The target is phosphoribosyl-ATP pyrophosphatase from Leifsonia xyli subsp. xyli.

Target sequence: MKTFDDLFAELSEKAATRPEGSGTVRELDAGVHSIGKKIVEEAAEVWMAAEHESDEAFAEEASQLIYHLQVMMLAKGLTLADVYRHL

Starting minibinder: SAAAFYIDPDYQPNNPEYVRRRKLLRAKRMLELKEYKRNGKWPAWMVDLILDLFKEHFTEEELAEYLALVQ

Predicted structure:
Amino acid sequence: MKTFDDLFAELSEKAATRPEGSGTVRELDAGVHSIGKKIVEEAAEVWMAAEHESDEAFAEEASQLIYHLQVMMLAKGLTLADVYRHL
Amino acid sequence: SAAAFYIDPDYQPNNPEYVRRRKLLRAKRMLELKEYKRNGKWPAWMVDLILDLFKEHFTEEELAEYLALVQ
């Protein structure tokens, strides 16, 4: 079972090693504006799933939103602690 | 009832069946967004923004094909 922390470690490694063909690396290189559009899009999908779709559809969209949020955290040079201290 | 599928960090290119499923779902959601705009459930500016973002996942031909499948 992959946790929020496990995913961040995995994405951090991809940012550092930059494997060829990585969608994560492409998204990081596209920059904050492009990542922000992905976050907005996915947040809308989360909301739509919550309104009228299954719990599984909601959970899948929530996982996609978490992914793009973590890509933004990396693009901004943030750590988990930078975010968790506000919880 | 777990969401059994974990996120793949390179999610879009790895499984053609997954990509197709996401496109079908987006096309269905585009129809719902148009209804949200029509009935005022969501603000028009917000619906228009989201529709524009969804369209980026399709060529015009693909979009027409997927919309036909979900109608």
């Amino acid at each position: 079972m992959k946790t929020f922390d496990d995913l961040f470690a995995e994405l951090s490694e991809k940012a550092a090693t930059r494997p060829e063909g990585s969608g994560t690396v492409r998204e990081l290189d596209a920059g904050v504006h492009s990542i922000g559009k992905k976050i907005v899009e996915e947040a809308a999908e989360v909301w739509m799933a919550a309104e009228h779709e299954s719990d599984e559809a909601f959970a899948e969209e929530a996982s996609q939103l978490i992914y793009h949020l973590q890509v933004m955290m990396l693009a901004k040079g943030l750590t988990l602690a930078d975010v968790y201290r506000h919880l | 009832s777990a969401a059994a599928f974990y996120i793949d960090p390179d999610y879009q290119p790895n499984n053609p069946e997954y990509v197709r499923r996401r496109k079908l779902l987006r096309a269905k959601r585009m129809l719902e967004l148009k209804e949200y705009k029509r009935n005022g459930k969501w603000p028009a500016w917000m619906v228009d923004l989201i529709l524009d973002l969804f369209k980026e996942h399709f060529t015009e031909e693909e979009l027409a094909e997927y919309l036909a499948l979900v109608q």

Every structure and outcome here is computed rather than measured, so each statement about binding is a prediction from a modelled interface.

The first variant puts histidine in place of Phe54 and tyrosine in place of His57, both in the binder's third helix, and is expected to hurt. In the starting design, Phe54 lies against the target's Glu41 and Glu45, and His57 hydrogen-bonds to that same Glu41. The variant has no reliable docked arrangement, so its contacts cannot explain the loss. The starting design remains the incumbent.

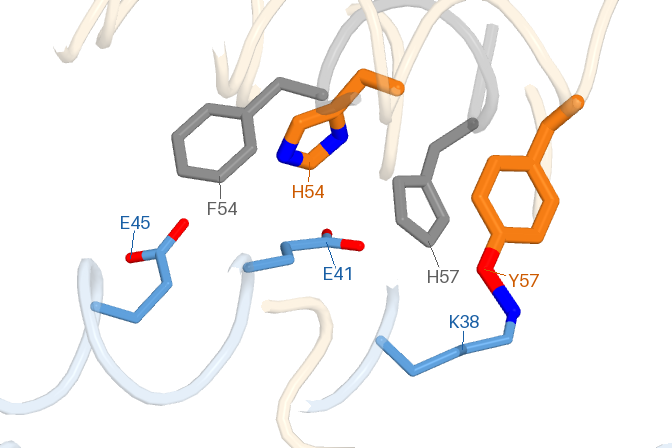
Histidine in place of Phe54 and tyrosine in place of His57, with old side chains gray, new ones orange, and the target's Lys38, Glu41 and Glu45 blue. Only one of the repeated predictions is pictured each time, with dashes for its possible hydrogen bonds; the text counts only contacts that most of the models share.

Arginine in place of Glu32, in the binder's second helix, is expected to help greatly. The glutamate sits near another negative charge, the target's Glu53, whereas arginine rests against the target's Met48 and His52. Relief of repulsion and new packing probably both contribute. This variant becomes the incumbent.

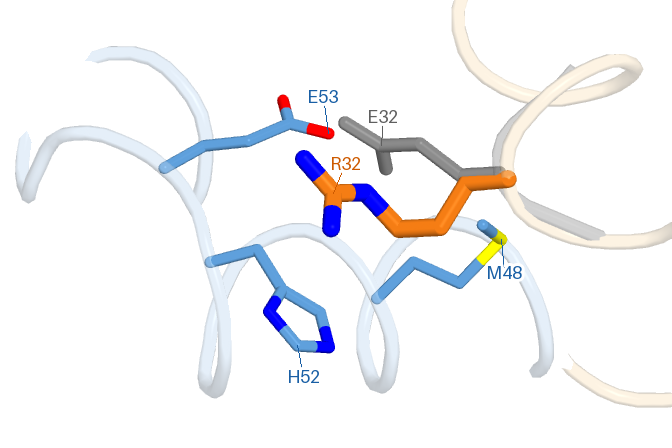
Arginine in place of Glu32, with the target's Met48, His52 and Glu53.

Glutamate in place of Tyr6, together with isoleucine in place of Arg32, is expected to hurt badly. Tyr6, in the binder's opening loop, only grazes the target's Ser63 and Gln64, while Arg32 covers the target's Met48 and His52. The edited binder cannot be placed with confidence, and this pair alone does not show which edit is responsible.

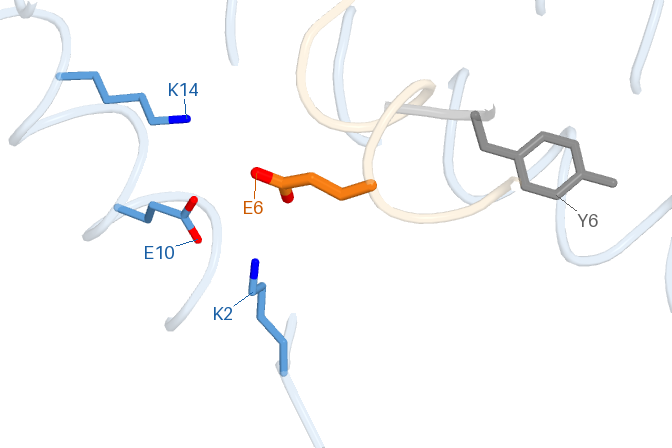
Glutamate in place of Tyr6, with the old binder overlaid on the new pose and the target's Lys2, Glu10 and Lys14 drawn.

Histidine in place of Arg21, in the second helix, is expected to make little difference. A salt bridge to the target's Glu60 gives way to a hydrogen bond and packing with the same residue, apparently an even trade. The incumbent keeps Arg21.

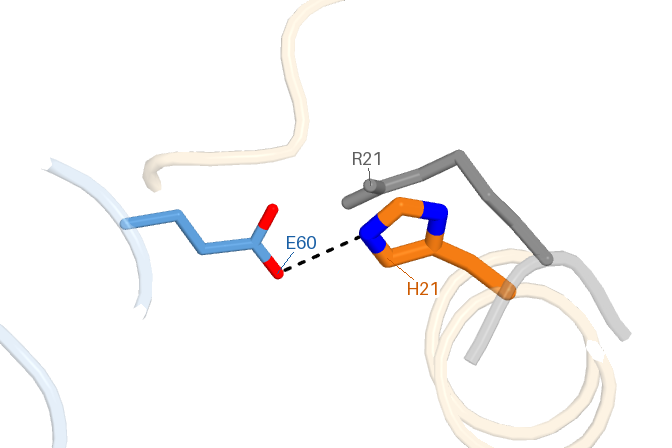
Histidine in place of Arg21, with the target's Glu60.

Tyrosine in place of Arg32 is expected to hurt considerably. The ring still meets the target's Met48 and His52, but the binder's Tyr36 and Trp42 both lose that methionine, and its Arg22 loses a salt bridge to the target's Glu60. A rigid ring may disturb neighbouring contacts that flexible arginine accommodates.

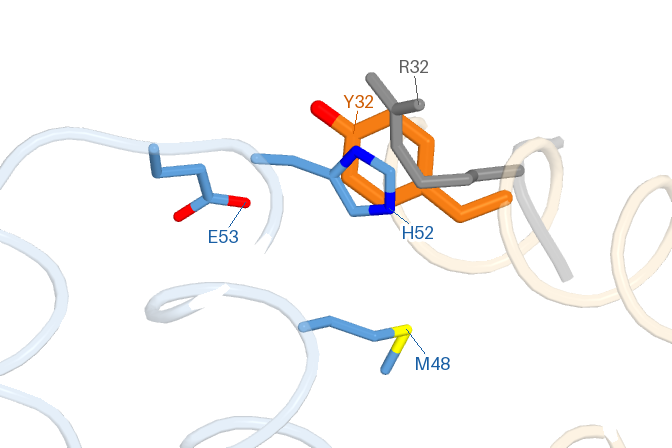
Tyrosine in place of Arg32, with the target's Met48, His52 and Glu53.

On its own, isoleucine in place of Arg32 is expected to hurt severely. No dependable pose emerges, so this edit is damaging even with the binder's Tyr6 intact. A short, branched side chain may be unable to lie across the target's Met48 and His52 as arginine does.

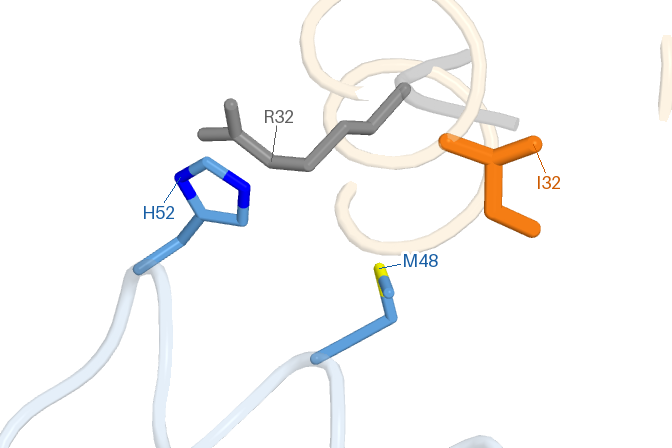
Isoleucine in place of Arg32, with the target's Met48 and His52.

A variant with aspartate in place of Pro13 and lysine in place of Leu25 is expected to help. In the first helix, Pro13 has no stable partner, and aspartate just brushes the target's Gly23. In the second, leucine skims the target's Glu53 and Glu61, while lysine forms a salt bridge with its Glu60. Matching this acidic surface is the likelier source of the gain, though the edits are not separated. Both enter the incumbent.

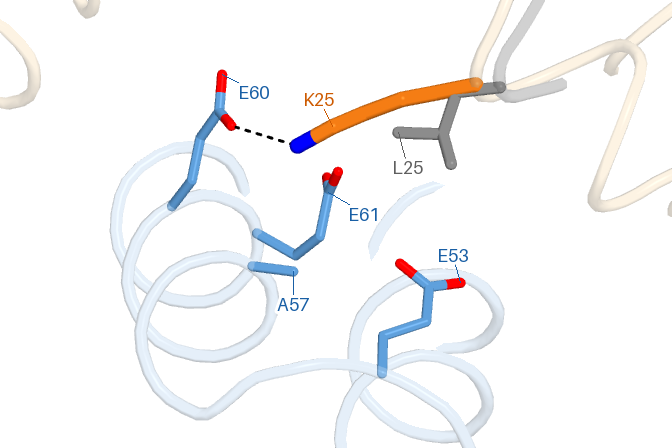
Lysine in place of Leu25, with the target's Glu53, Ala57, Glu60 and Glu61.

On this background, histidine in place of Arg21 is expected to help. It again exchanges a salt bridge to the target's Glu60 for a hydrogen bond and packing, and now the binder's Tyr18 also hydrogen-bonds to that glutamate. With the binder's Lys25 supplying a positive charge there, arginine may have become redundant, which would explain why a previously neutral edit now pays. His21 is carried forward.

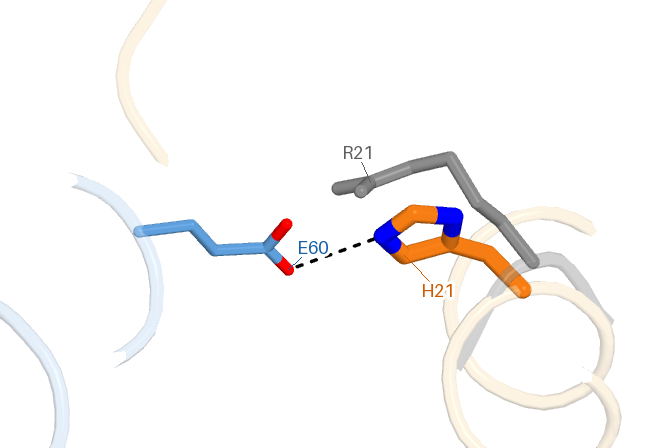
Histidine in place of Arg21, beside the target's Glu60.

Together, glutamate in place of Tyr11 and arginine in place of His57 are expected to help. Position 11, in the first helix, goes from no lasting contact to a faint one with the target's Gly21. Arg57 turns a hydrogen bond with the target's Glu41 into a salt bridge and lies along its Lys38, despite their shared charge. Elsewhere, the binder's Asp8 pairs with the target's Lys2, and the binder's Asn14 gains hydrogen bonds. Neither edit can take sole credit, and both join the incumbent.

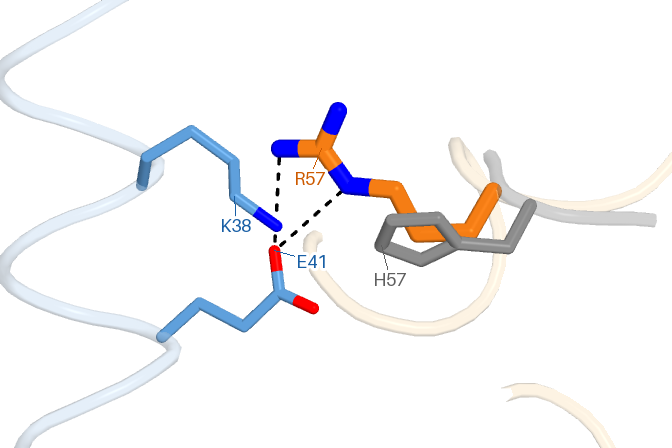
Arginine in place of His57, with the target's Lys38 and Glu41.

Combining tryptophan in place of Asn14 with arginine in place of Leu53 is expected to hurt greatly. In the first helix, tryptophan gives up asparagine's hydrogen bonds to the target's Arg26 and Gly21 backbone. In the third, arginine loses leucine's contact with the target's Val40 and brings a positive charge close to its Lys37. Either change could be costly, and neither is kept.

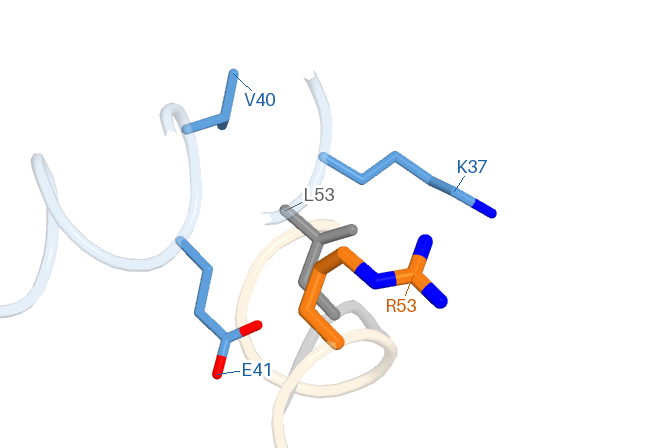
Arginine in place of Leu53, with the target's Lys37, Val40 and Glu41.

Little change is expected from alanine in place of Arg22, in the second helix. Arginine forms salt bridges with the target's Glu42, Glu45, Glu60 and Glu61, and alanine holds no persistent contact. A new bridge from the binder's Arg26 to the target's Glu45 may partly compensate, but the contacts do not really explain this tolerance. The incumbent retains Arg22.

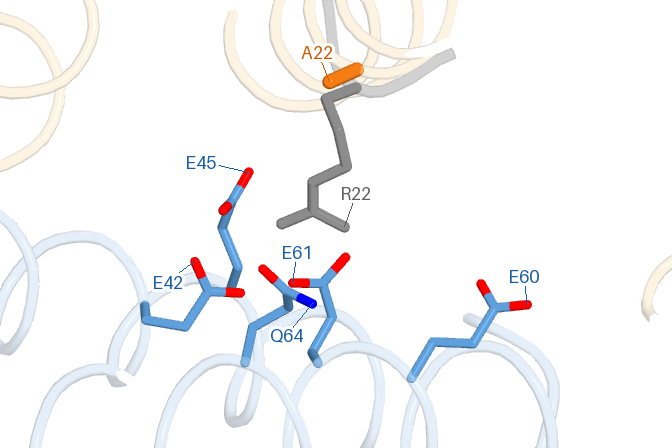
Alanine in place of Arg22, with the target's Glu42, Glu45, Glu60, Glu61 and Gln64.

Leucine in place of Lys25, paired with methionine in place of Arg32, is expected to hurt. Leucine forfeits the salt bridge to the target's Glu60. Methionine still lies against the target's Met48 and His52, but the binder's Tyr36 loses its hold on that histidine. Removing positive charge opposite an acidic surface is a plausible cause, with each edit's share unknown.

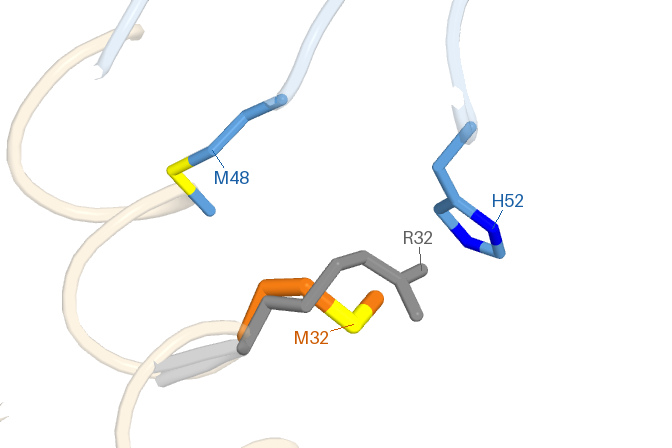
Methionine in place of Arg32, with the target's Met48 and His52.

In the second helix, methionine in place of His21 and histidine in place of Arg26 are expected to hurt badly. Methionine lets go of the target's Glu60. His26 hydrogen-bonds to the target's Glu41 and Glu45 but lacks arginine's salt bridge to the former. The loss may come from loosening both acidic sites at once.

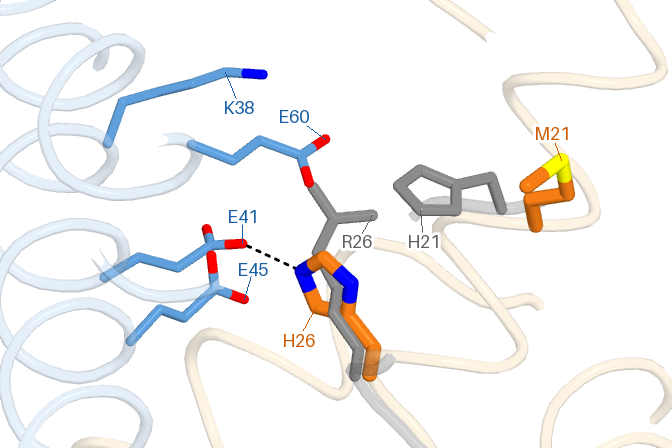
Histidine in place of Arg26 and methionine in place of His21, with the target's Lys38, Glu41, Glu45 and Glu60.

Glutamine in place of Leu53 is expected to hurt. It stays against the target's Lys37 and Glu41 and adds a hydrogen bond to that lysine's backbone, but no longer touches the target's Val40. The position seems to prefer a nonpolar side chain, which suits the valine and the hydrocarbon stems of its charged neighbours.

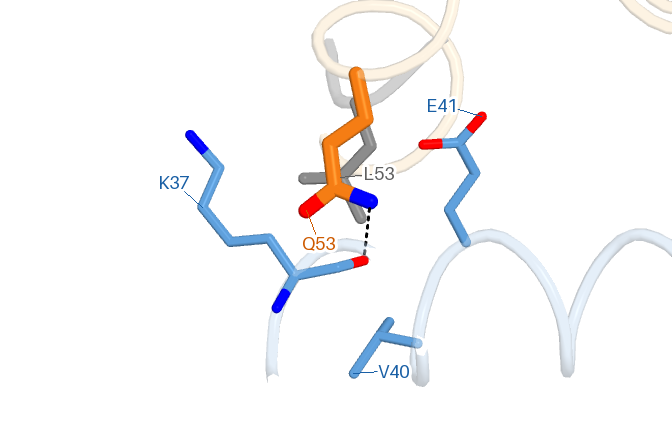
Glutamine in place of Leu53, with the target's Lys37, Val40 and Glu41.

A variant carrying histidine in place of Arg29 and arginine in place of Phe54 is expected to hurt. From the second helix, Arg29 forms salt bridges with the target's Glu45, Glu53 and Glu61; histidine hydrogen-bonds to the first two and loses the third. Arg54 keeps phenylalanine's packing against the target's Glu41 and Glu45 and adds salt bridges to both. These may fail to repay the loss at position 29, or the aromatic ring may itself matter.

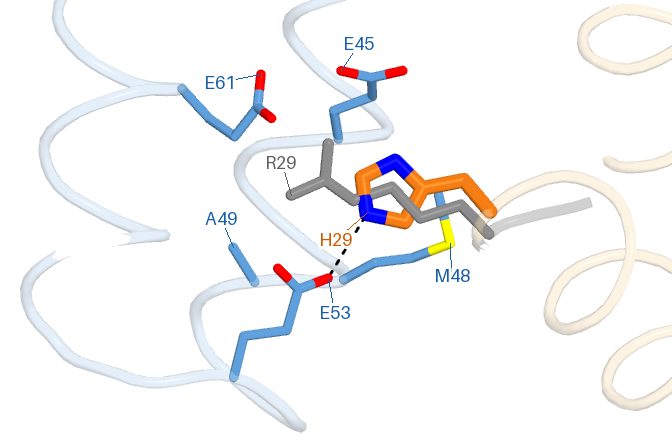
Histidine in place of Arg29, with the target's Glu45, Met48, Ala49, Glu53 and Glu61.

Glutamate in place of Lys25 and isoleucine in place of Tyr36, both in the second helix, are expected to hurt. The charge reversal removes the bridge to the target's Glu60 and sets an acid near its Glu53. Isoleucine scarcely reaches the target's Met48 and His52, and cannot make tyrosine's hydrogen bond to the latter. Both changes look unfavorable, though neither is tested alone.

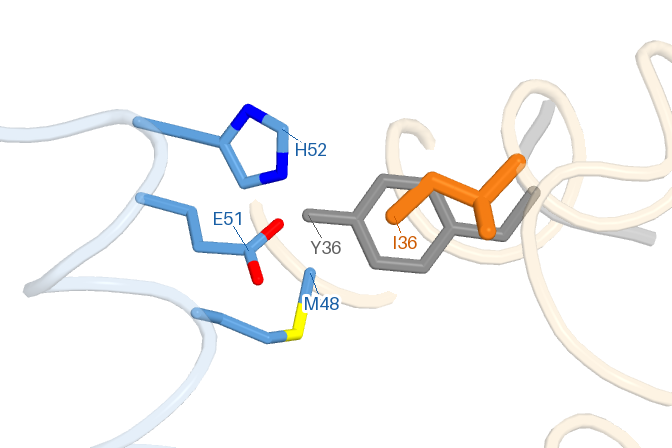
Isoleucine in place of Tyr36, with the target's Met48, Glu51 and His52.

Putting lysine in place of Ala2 and phenylalanine in place of Arg26 is expected to hurt greatly. In the opening loop, alanine nestles against the target's Glu56, which lysine hardly touches despite its opposite charge. Phenylalanine lies against the target's Glu41 and Glu45 without arginine's salt bridge. Both variants lacking Arg26 fare very poorly, which suggests it matters, although each carries another edit.

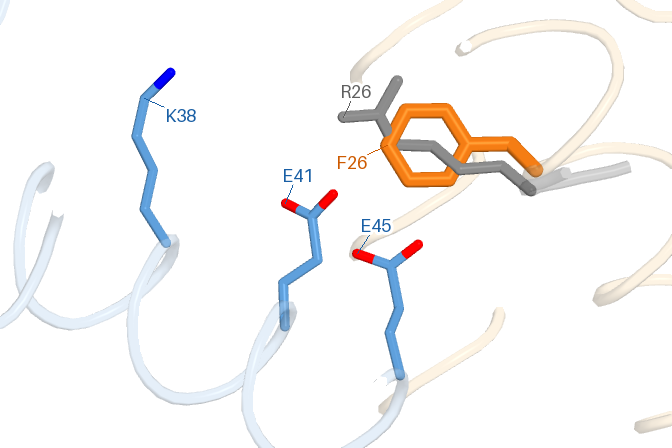
Phenylalanine in place of Arg26, with the target's Lys38, Glu41 and Glu45.

Tyrosine in place of Gln12, in the first helix, is expected to hurt. A hydrogen bond to the target's Gln64 is replaced by packing against its Gln64 and Tyr67. The binder's Asp8 and Arg22 also lose salt bridges, so the larger ring may nudge the binder away from its charged partners.

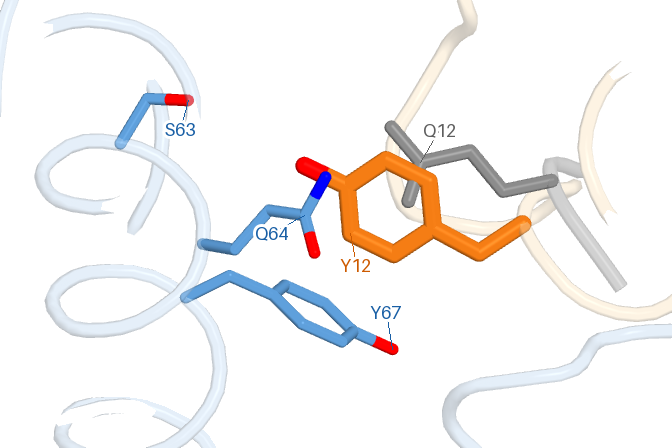
Tyrosine in place of Gln12, with the target's Ser63, Gln64 and Tyr67.

With leucine in place of Met46, in the third helix, binding is expected to stay about the same. Either side chain rests on the target's Trp47, which seems to accept both nonpolar shapes. The incumbent keeps Met46.

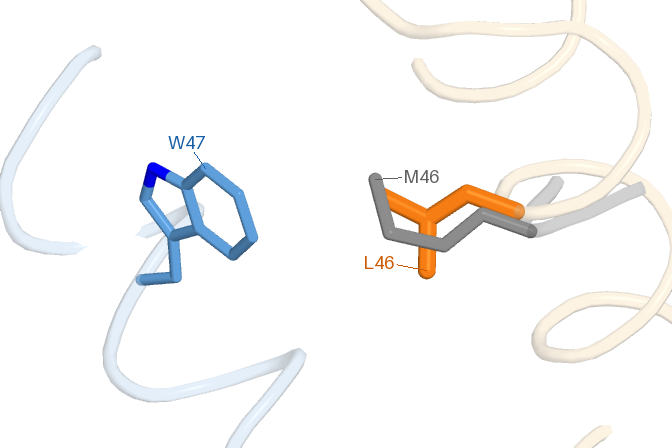
Leucine in place of Met46, with the target's Trp47.

The best design overall is the incumbent carrying Glu11, Asp13, His21, Lys25, Arg32 and Arg57. It is predicted to bind far better than the starting design, and its interface is modelled with confidence.

Final sequence: SAAAFYIDPDEQDNNPEYVRHRKLKRAKRMLRLKEYKRNGKWPAWMVDLILDLFKERFTEEELAEYLALVQ

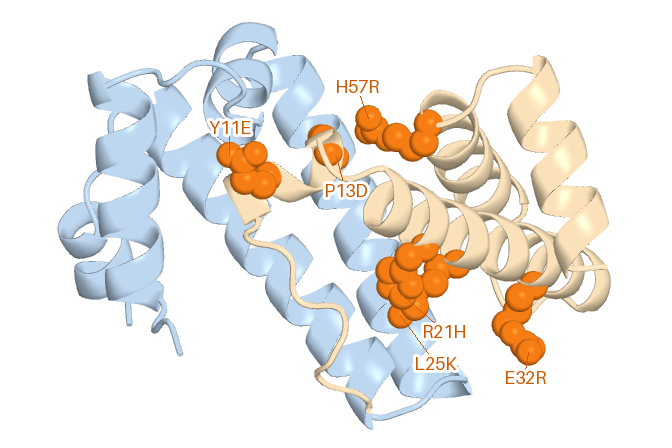
The whole final complex, with the target pale blue, the binder pale orange and the side chains that differ from the start as orange spheres.

The predictions favor a binder whose second helix presents long, positive side chains to the target's glutamates: Lys25 toward the target's Glu60, Arg26 toward its Glu41, and Arg29 toward its Glu45, Glu53 and Glu61, though the evidence for these comes from paired edits. The clearest preference is for arginine at binder position 32, lying with Tyr36 over the target's Met48 and His52. Histidine is favored at position 21 once Asp13 and Lys25 are present.

On the flanks, the predictions favor hydrogen-bonding glutamine at binder position 12 and nonpolar leucine at 53, with less direct support for Asn14, Phe54 and Arg57. Position 22 tolerates alanine despite its salt bridges, and position 46 tolerates leucine. The choices to avoid are glutamate, isoleucine or tyrosine at 32, tyrosine at 12, a polar side chain at 53 and, more tentatively, any loss of positive charge at 25, 26 or 29.